Client: What surface does the binder cover on this nucleotidyltransferase domain protein from Carboxydothermus?

Consultant: A helix, the strands beside it and nearby loops, forming a largely nonpolar patch with acidic residues around its edges.

Client: The target sequence is MVPYSEKDIIEQREWLKKRQKRQEEEQKILREEALSKAQEIAEFIREKYGVKDVYLFGSLADENAFFTPISDIDIFIAGKIEGSFFKLVAECVDLAVPFQVHIVLEEDAPASLVEKVYREGKKL

The starting binder is DEDEEEDEAIDEILEELYNRPDPESPALRRLVARLDERQARRLVNRAWRAGDRVLIAIYRLLRAAAAQ

A model of the two together, with the target as the first chain:
Amino acid sequence: MVPYSEKDIIEQREWLKKRQKRQEEEQKILREEALSKAQEIAEFIREKYGVKDVYLFGSLADENAFFTPISDIDIFIAGKIEGSFFKLVAECVDLAVPFQVHIVLEEDAPASLVEKVYREGKKL
Amino acid sequence: DEDEEEDEAIDEILEELYNRPDPESPALRRLVARLDERQARRLVNRAWRAGDRVLIAIYRLLRAAAAQ
């Protein structure tokens, strides 16, 4: 059995670092795509459902949070919508593909979430 | 009594989703398709902290219901 050399250990560490950097770049691209989708969804909601303000919250709104392939686009709608909630959901789910989307109306949200969104959310 | 009956429908959906969050379940699709707008909003509100897979399933079920 040949003992591991310092060169072997260094090469393994460099391989792992390269793989990690590639994964981080892929997640950055995914995050940018999700942010673009979030903006498109917000514009759609404001235009079609008579809403003035739409906010992003959750991991996508936090610059320091990791955005993973299973992370969701978390949308908060200020005020009341004009129209069907079922239709709004269906349209947003379709617009969000390939990402998942969660829609929260202000009047349905817990008070703690409402306060957090207005404090830390990203207005879209 | 309507509020209690409304909660029973939502409770049944949530219990099934908690055990198996399958948006393709014919039983779940039928249950969700019977909800009105107010019930659908209460379902989402009740599930807000249920976990990502439960919420994903709910949104897909709501989308399927809207197509009908």
């Amino acid at each position: 059995m040949v003992p591991y050399s310092e060169k072997d250990i260094i090469e393994q560490r460099e391989w792992l670092k390269k793989r990690q950097k590639r994964q981080e770049e892929e997640q950055k691209i995914l995050r940018e795509e999700a942010l673009s989708k979030a903006q498109e969804i917000a514009e759609f909601i404001r235009e079609k459902y008579g809403v003035k303000d739409v906010y992003l919250f959750g991991s996508l709104a936090d610059e320091n949070a990791f955005f993973t392939p299973i992370s969701d686009i978390d949308i908060f709608i200020a005020g009341k919508i004009e129209g069907s909630f079922f239709k709004l959901v269906a349209e947003c789910v379709d617009l969000a593909v390939p990402f998942q989307v969660h829609i929260v109306l202000e009047e349905d949200a817990p008070a703690s979430l409402v306060e957090k969104v207005y404090r830390e959310g990203k207005k879209l | 009594d309507e509020d209690e009956e409304e909660d029973e429908a939502i409770d049944e959906i949530l219990e099934e989703l908690y055990n198996r969050p399958d948006p393709e379940s014919p039983a779940l699709r039928r249950l969700v398709a019977r909800l009105d707008e107010r019930q659908a909003r209460r379902l989402v509100n009740r599930a807000w902290r249920a976990g990502d897979r439960v919420l994903i399933a709910i949104y897909r079920l709501l989308r399927a219901a809207a197509a009908q």

What is the evidence?

Consultant: Every structure and outcome is computed, and none has been confirmed by experiment.

Client: What happens with arginine 63 to proline plus alanine 66 to arginine, in the binder's fourth helix?

Consultant: The mutant is predicted to bind worse. Neither it nor the start has a reliable placement on the target, so contacts cannot explain why. Proline may disrupt the helix, but the substitutions come together.

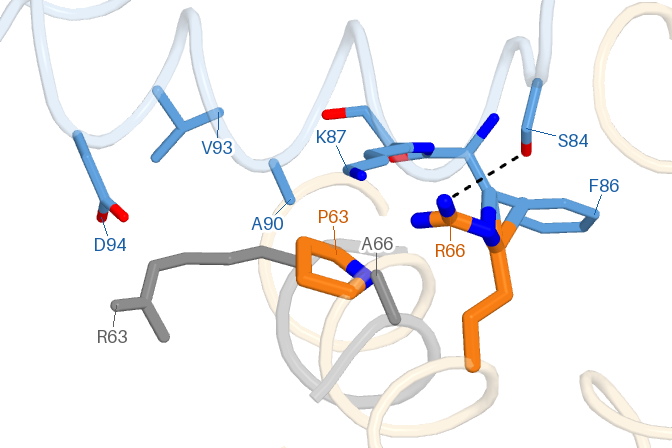
Arginine 63 to proline and alanine 66 to arginine near target Phe86, Ala90 and Asp94, with old side chains gray, new ones orange and target residues blue. Dashes in these pictures mark polar contacts in a single prediction; the text counts only contacts that most of the models share.

Client: And alanine 40 to isoleucine, in the third helix?

Consultant: It is predicted to be deleterious. The side chain is bulkier, but with docking still uncertain, I cannot point to a clash.

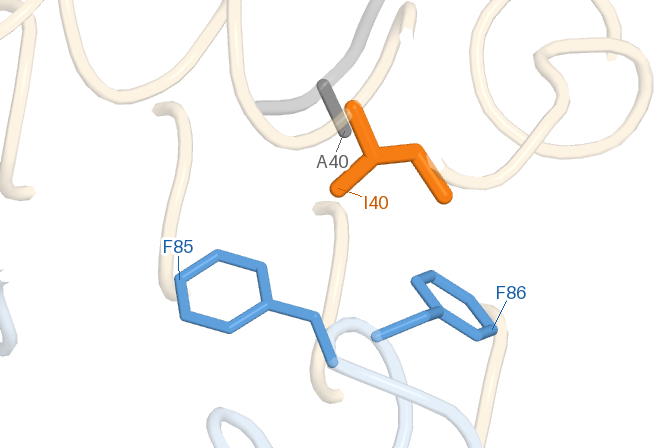
Alanine 40 to isoleucine near target Phe85 and Phe86.

Client: What about arginine 63 to aspartate?

Consultant: That is a poorer predicted binder. The charge reverses, but there is no dependable complex in which to interpret it.

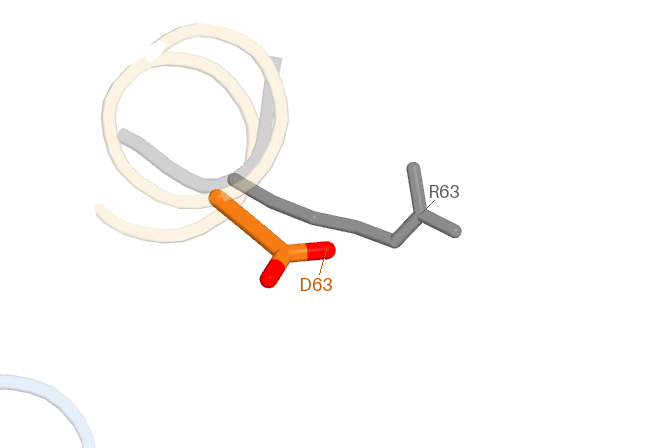
Arginine 63 to aspartate, with the old binder laid onto the new pose and no target residue close enough to draw.

Client: Alanine 65 to phenylalanine, in the fourth helix?

Consultant: This mutant is predicted to bind worse, and the added ring leaves its position unresolved.

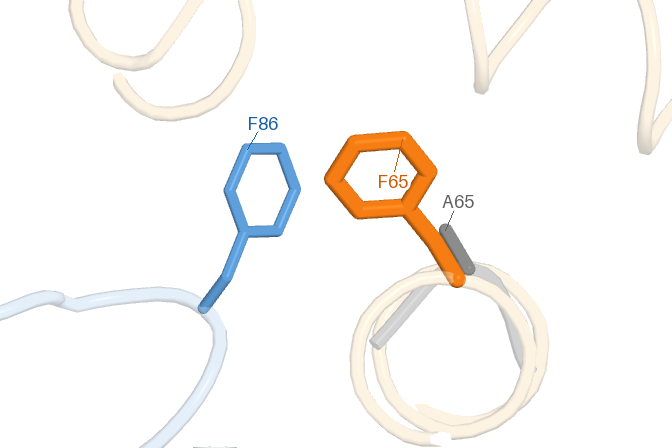
Alanine 65 to phenylalanine near target Phe86.

Client: How does glutamate 37 to tyrosine fare, in the third helix?

Consultant: Trading the acid for an aromatic is predicted to be deleterious, again without trustworthy contacts.

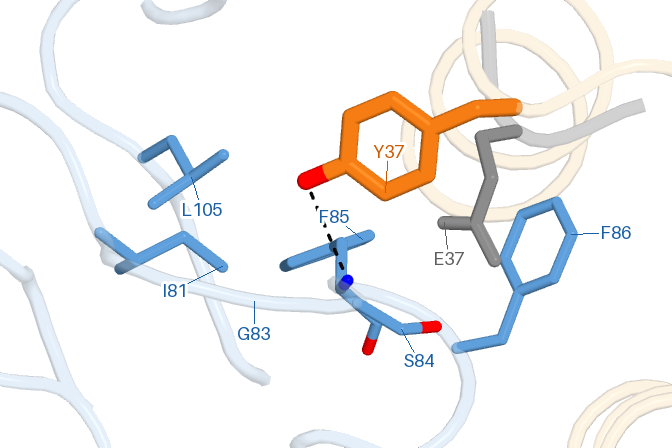
Glutamate 37 to tyrosine near target Ser84, Phe85 and Phe86.

Client: Tyrosine 59 to leucine with alanine 65 to leucine, both in the fourth helix?

Consultant: The pair gives a poorer predicted binder. Its placement is uncertain, and neither leucine can be singled out. The start remains the working design.

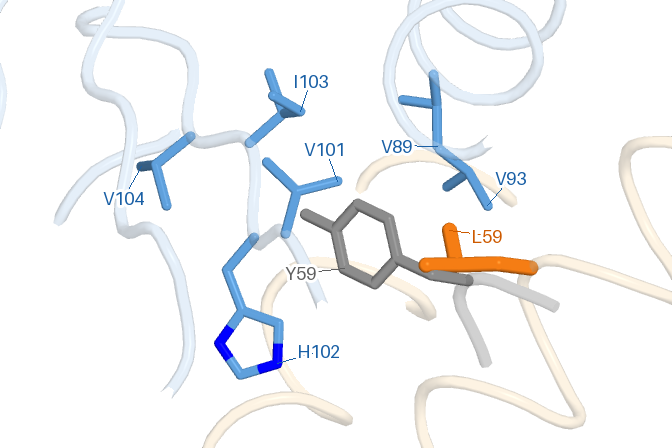
Tyrosine 59 to leucine near target Val89, His102 and Ile103.

Client: Glutamate 37 to aspartate with tyrosine 59 to phenylalanine?

Consultant: This mutant is predicted to bind far better and becomes the working design. A credible complex now appears. Binder Asp37 lies against target Ser84 and Phe85, hydrogen bonding to Ser84 and the backbone of Phe85 and Phe86. A short carboxylate is well suited to capping the start of a helix like this. Binder Phe59, lacking tyrosine's hydroxyl, nestles against target Val89, His102 and Ile103. This comparison cannot divide the credit.

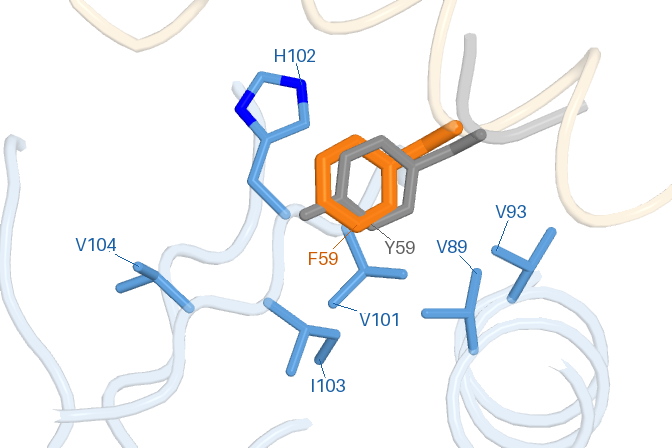
Tyrosine 59 to phenylalanine near target Val89, His102 and Ile103.

Client: What does valine 44 to leucine do, in the third helix?

Consultant: It is predicted to be strongly deleterious. Both side chains touch target Phe85, so the contacts do not explain the loss. Perhaps the longer leucine fits the space poorly.

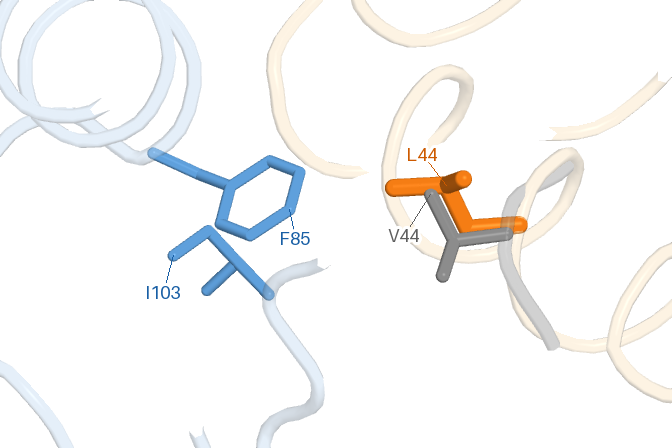
Valine 44 to leucine near target Phe85 and Ile103.

Client: Arginine 49 to phenylalanine, in the loop after that helix?

Consultant: This is a better predicted binder, and we carry it forward. A hydrogen bond to target Ser112 gives way to packing against Pro110. Binder Trp48 also gains contact with target Ile103 and Pro110, and binder Val44 with Val104, although binder Ala40 leaves Phe85. The added nonpolar contact probably outweighs the lost bond.

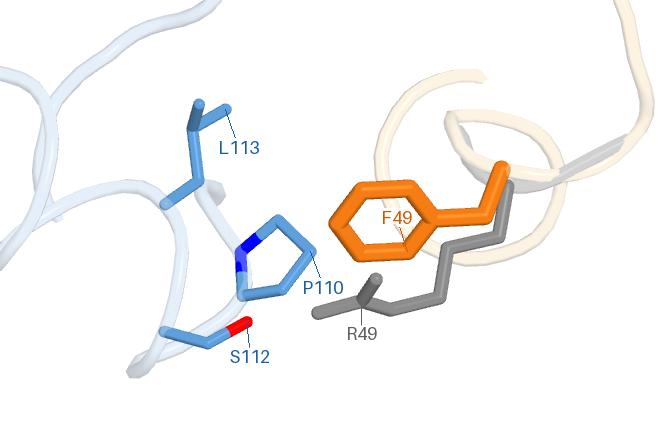
Arginine 49 to phenylalanine near target Pro110, Ser112 and Leu113.

Client: Leucine 55 to histidine with arginine 63 to phenylalanine, in the fourth helix?

Consultant: The mutant is predicted to bind much worse and no longer docks convincingly. In the working design, Leu55 rests on target His102, while Arg63 lies along target Ala90 and Val93 and forms a salt bridge with Asp94. Phenylalanine cannot make that bridge, and histidine is more polar than leucine. Either or both could matter.

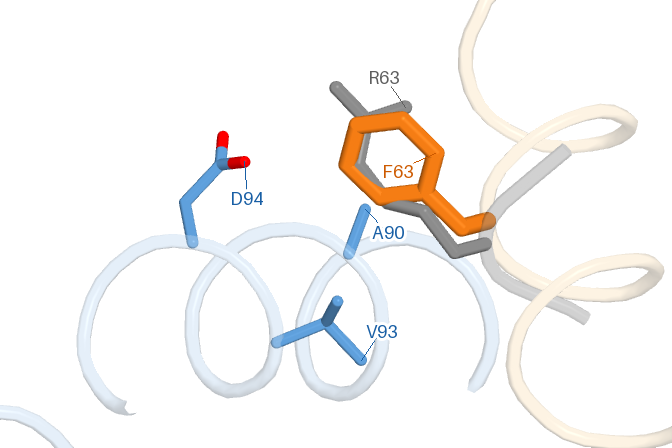
Arginine 63 to phenylalanine near target Ala90, Val93 and Asp94.

Client: Isoleucine 56 to phenylalanine, in the same helix?

Consultant: That is predicted to be deleterious. Either residue meets target Gln100. Binder Ala40 regains Phe85 while binder Val44 loses Val104, suggesting that the ring shifts the fit without finding a new partner.

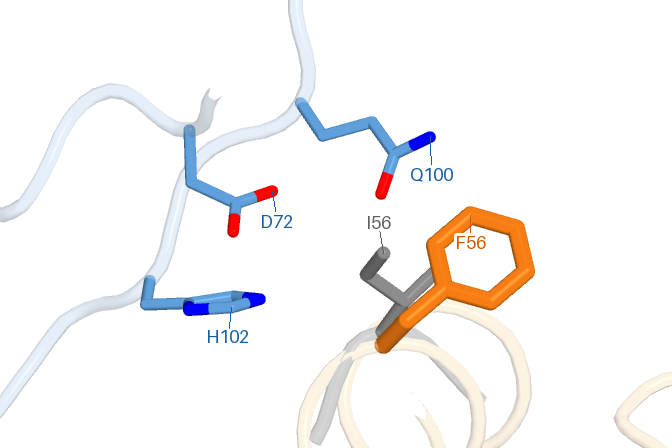
Isoleucine 56 to phenylalanine near target Asp72, Gln100 and His102.

Client: Asparagine 45 to alanine, in the third helix?

Consultant: It is predicted to be beneficial and joins the working design. Alanine still touches target Asp108 but gives up the hydrogen bond to its backbone. Binder Ala40, Trp48 and Phe49 gain contact with target Phe85, Asp74 and Leu113, respectively. Meanwhile, binder Leu35 leaves Phe86, and Asp37 loses its bonds to Ser84 and the Phe86 backbone. A small, helix-favoring residue may let the helix settle more comfortably.

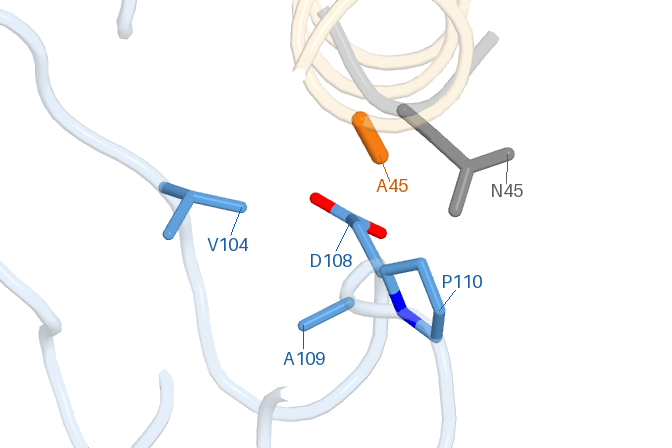
Asparagine 45 to alanine near target Asp108, Ala109 and Pro110.

Client: Phenylalanine 49 to tyrosine?

Consultant: The substitution is predicted to be neutral, so Phe49 stays. Tyrosine only grazes target Leu113, where phenylalanine packs against it, but this loop position seems to tolerate either ring.

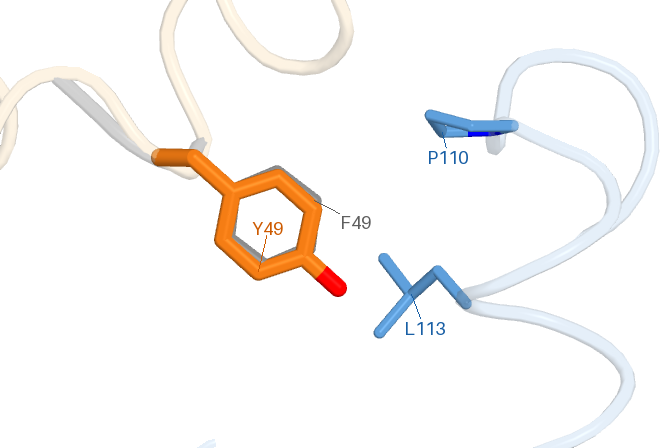
Phenylalanine 49 to tyrosine near target Pro110 and Leu113.

Client: And phenylalanine 59 to tyrosine?

Consultant: That makes a far poorer predicted binder. The ring keeps target Val89, His102 and Ile103 and adds a hydrogen bond to the Ile103 backbone. Binder Asp37 also recovers its bond to Ser84, and Phe49 touches Pro110. These gains do not explain the decline; burying the hydroxyl may cost more than its bond repays. This isolated reversal suggests that Phe59 contributes to the earlier pair's improvement.

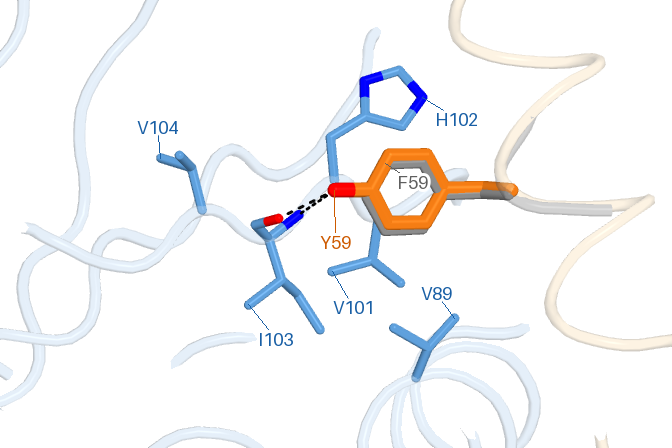
Phenylalanine 59 to tyrosine near target Val89, His102 and Ile103.

Client: Aspartate 36 to serine, in the loop before the third helix?

Consultant: It is predicted to bind about as well, and the working design keeps Asp36. Both residues merely brush target Phe86, so little seems to depend on this charge.

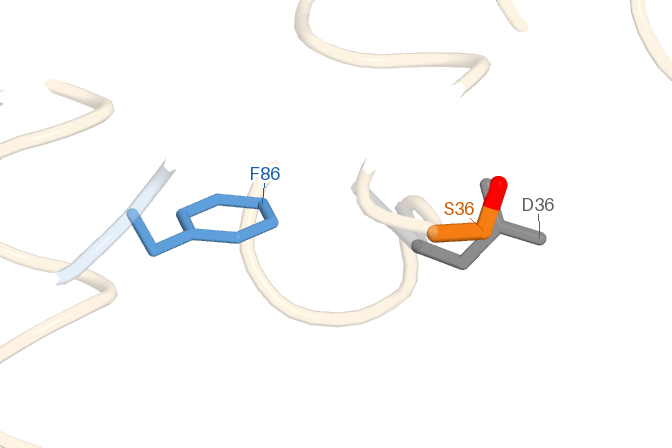
Aspartate 36 to serine near target Phe86.

Client: Leucine 62 to lysine, in the fourth helix?

Consultant: The mutant is predicted to bind far worse, with no reliable placement left. Leucine sits against target Phe86 and Val89, a greasy spot that probably cannot accommodate a charge.

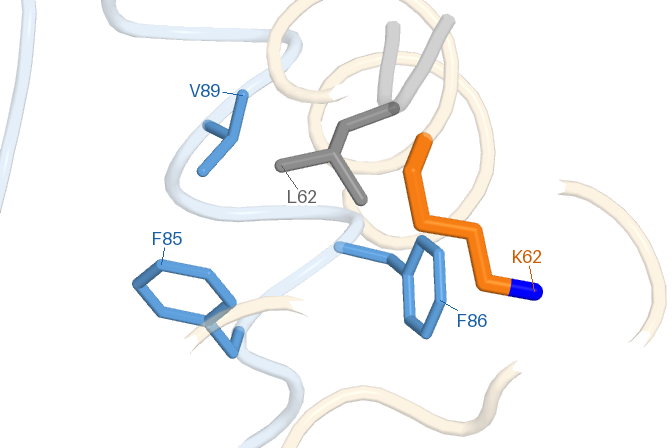
Leucine 62 to lysine near target Phe85, Phe86 and Val89, with the mutant laid onto the earlier design's pose.

Client: Which design is best overall?

Consultant: The one combining Asp37, Ala45, Phe49 and Phe59, which is predicted to bind far better than the start and has a confidently modelled interface.

Its sequence is DEDEEEDEAIDEILEELYNRPDPESPALRRLVARLDDRQARRLVARAWFAGDRVLIAIFRLLRAAAAQ

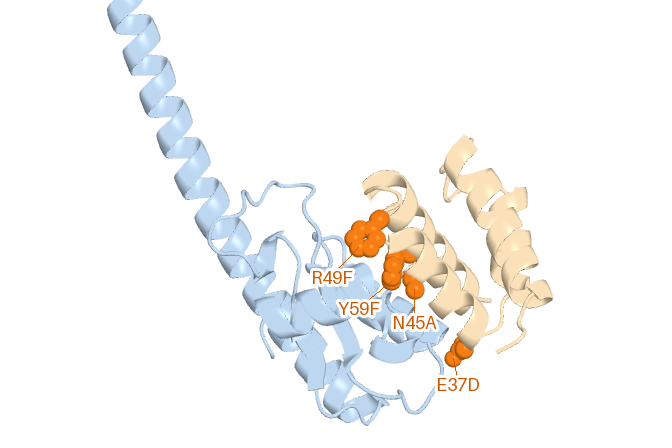
The whole final complex, with the target pale blue, the binder pale orange and side chains that differ from the start as orange spheres.

Client: So what does this target want from a binder?

Consultant: The predictions favor a nonpolar center: binder Phe59 and Leu62 against the patch around target Val89, Val44 on Phe85, and Leu55 on His102. Binder Trp48, never varied, spreads across target Phe57, His102 through Val104, and Leu113. They also favor small alanine at binder position 45, an aromatic at 49 and isoleucine over phenylalanine at 56.

At the edges, the modelled binder places Asp37 at the Phe85 backbone, Arg41 against Glu107 and Asp108, and Arg63 against Asp94, though their individual contributions to this interface are not isolated. The predictions argue against a hydroxyl at binder position 59, a charge at 62, a longer side chain at 44, and changing Leu55 and Arg63 together to histidine and phenylalanine.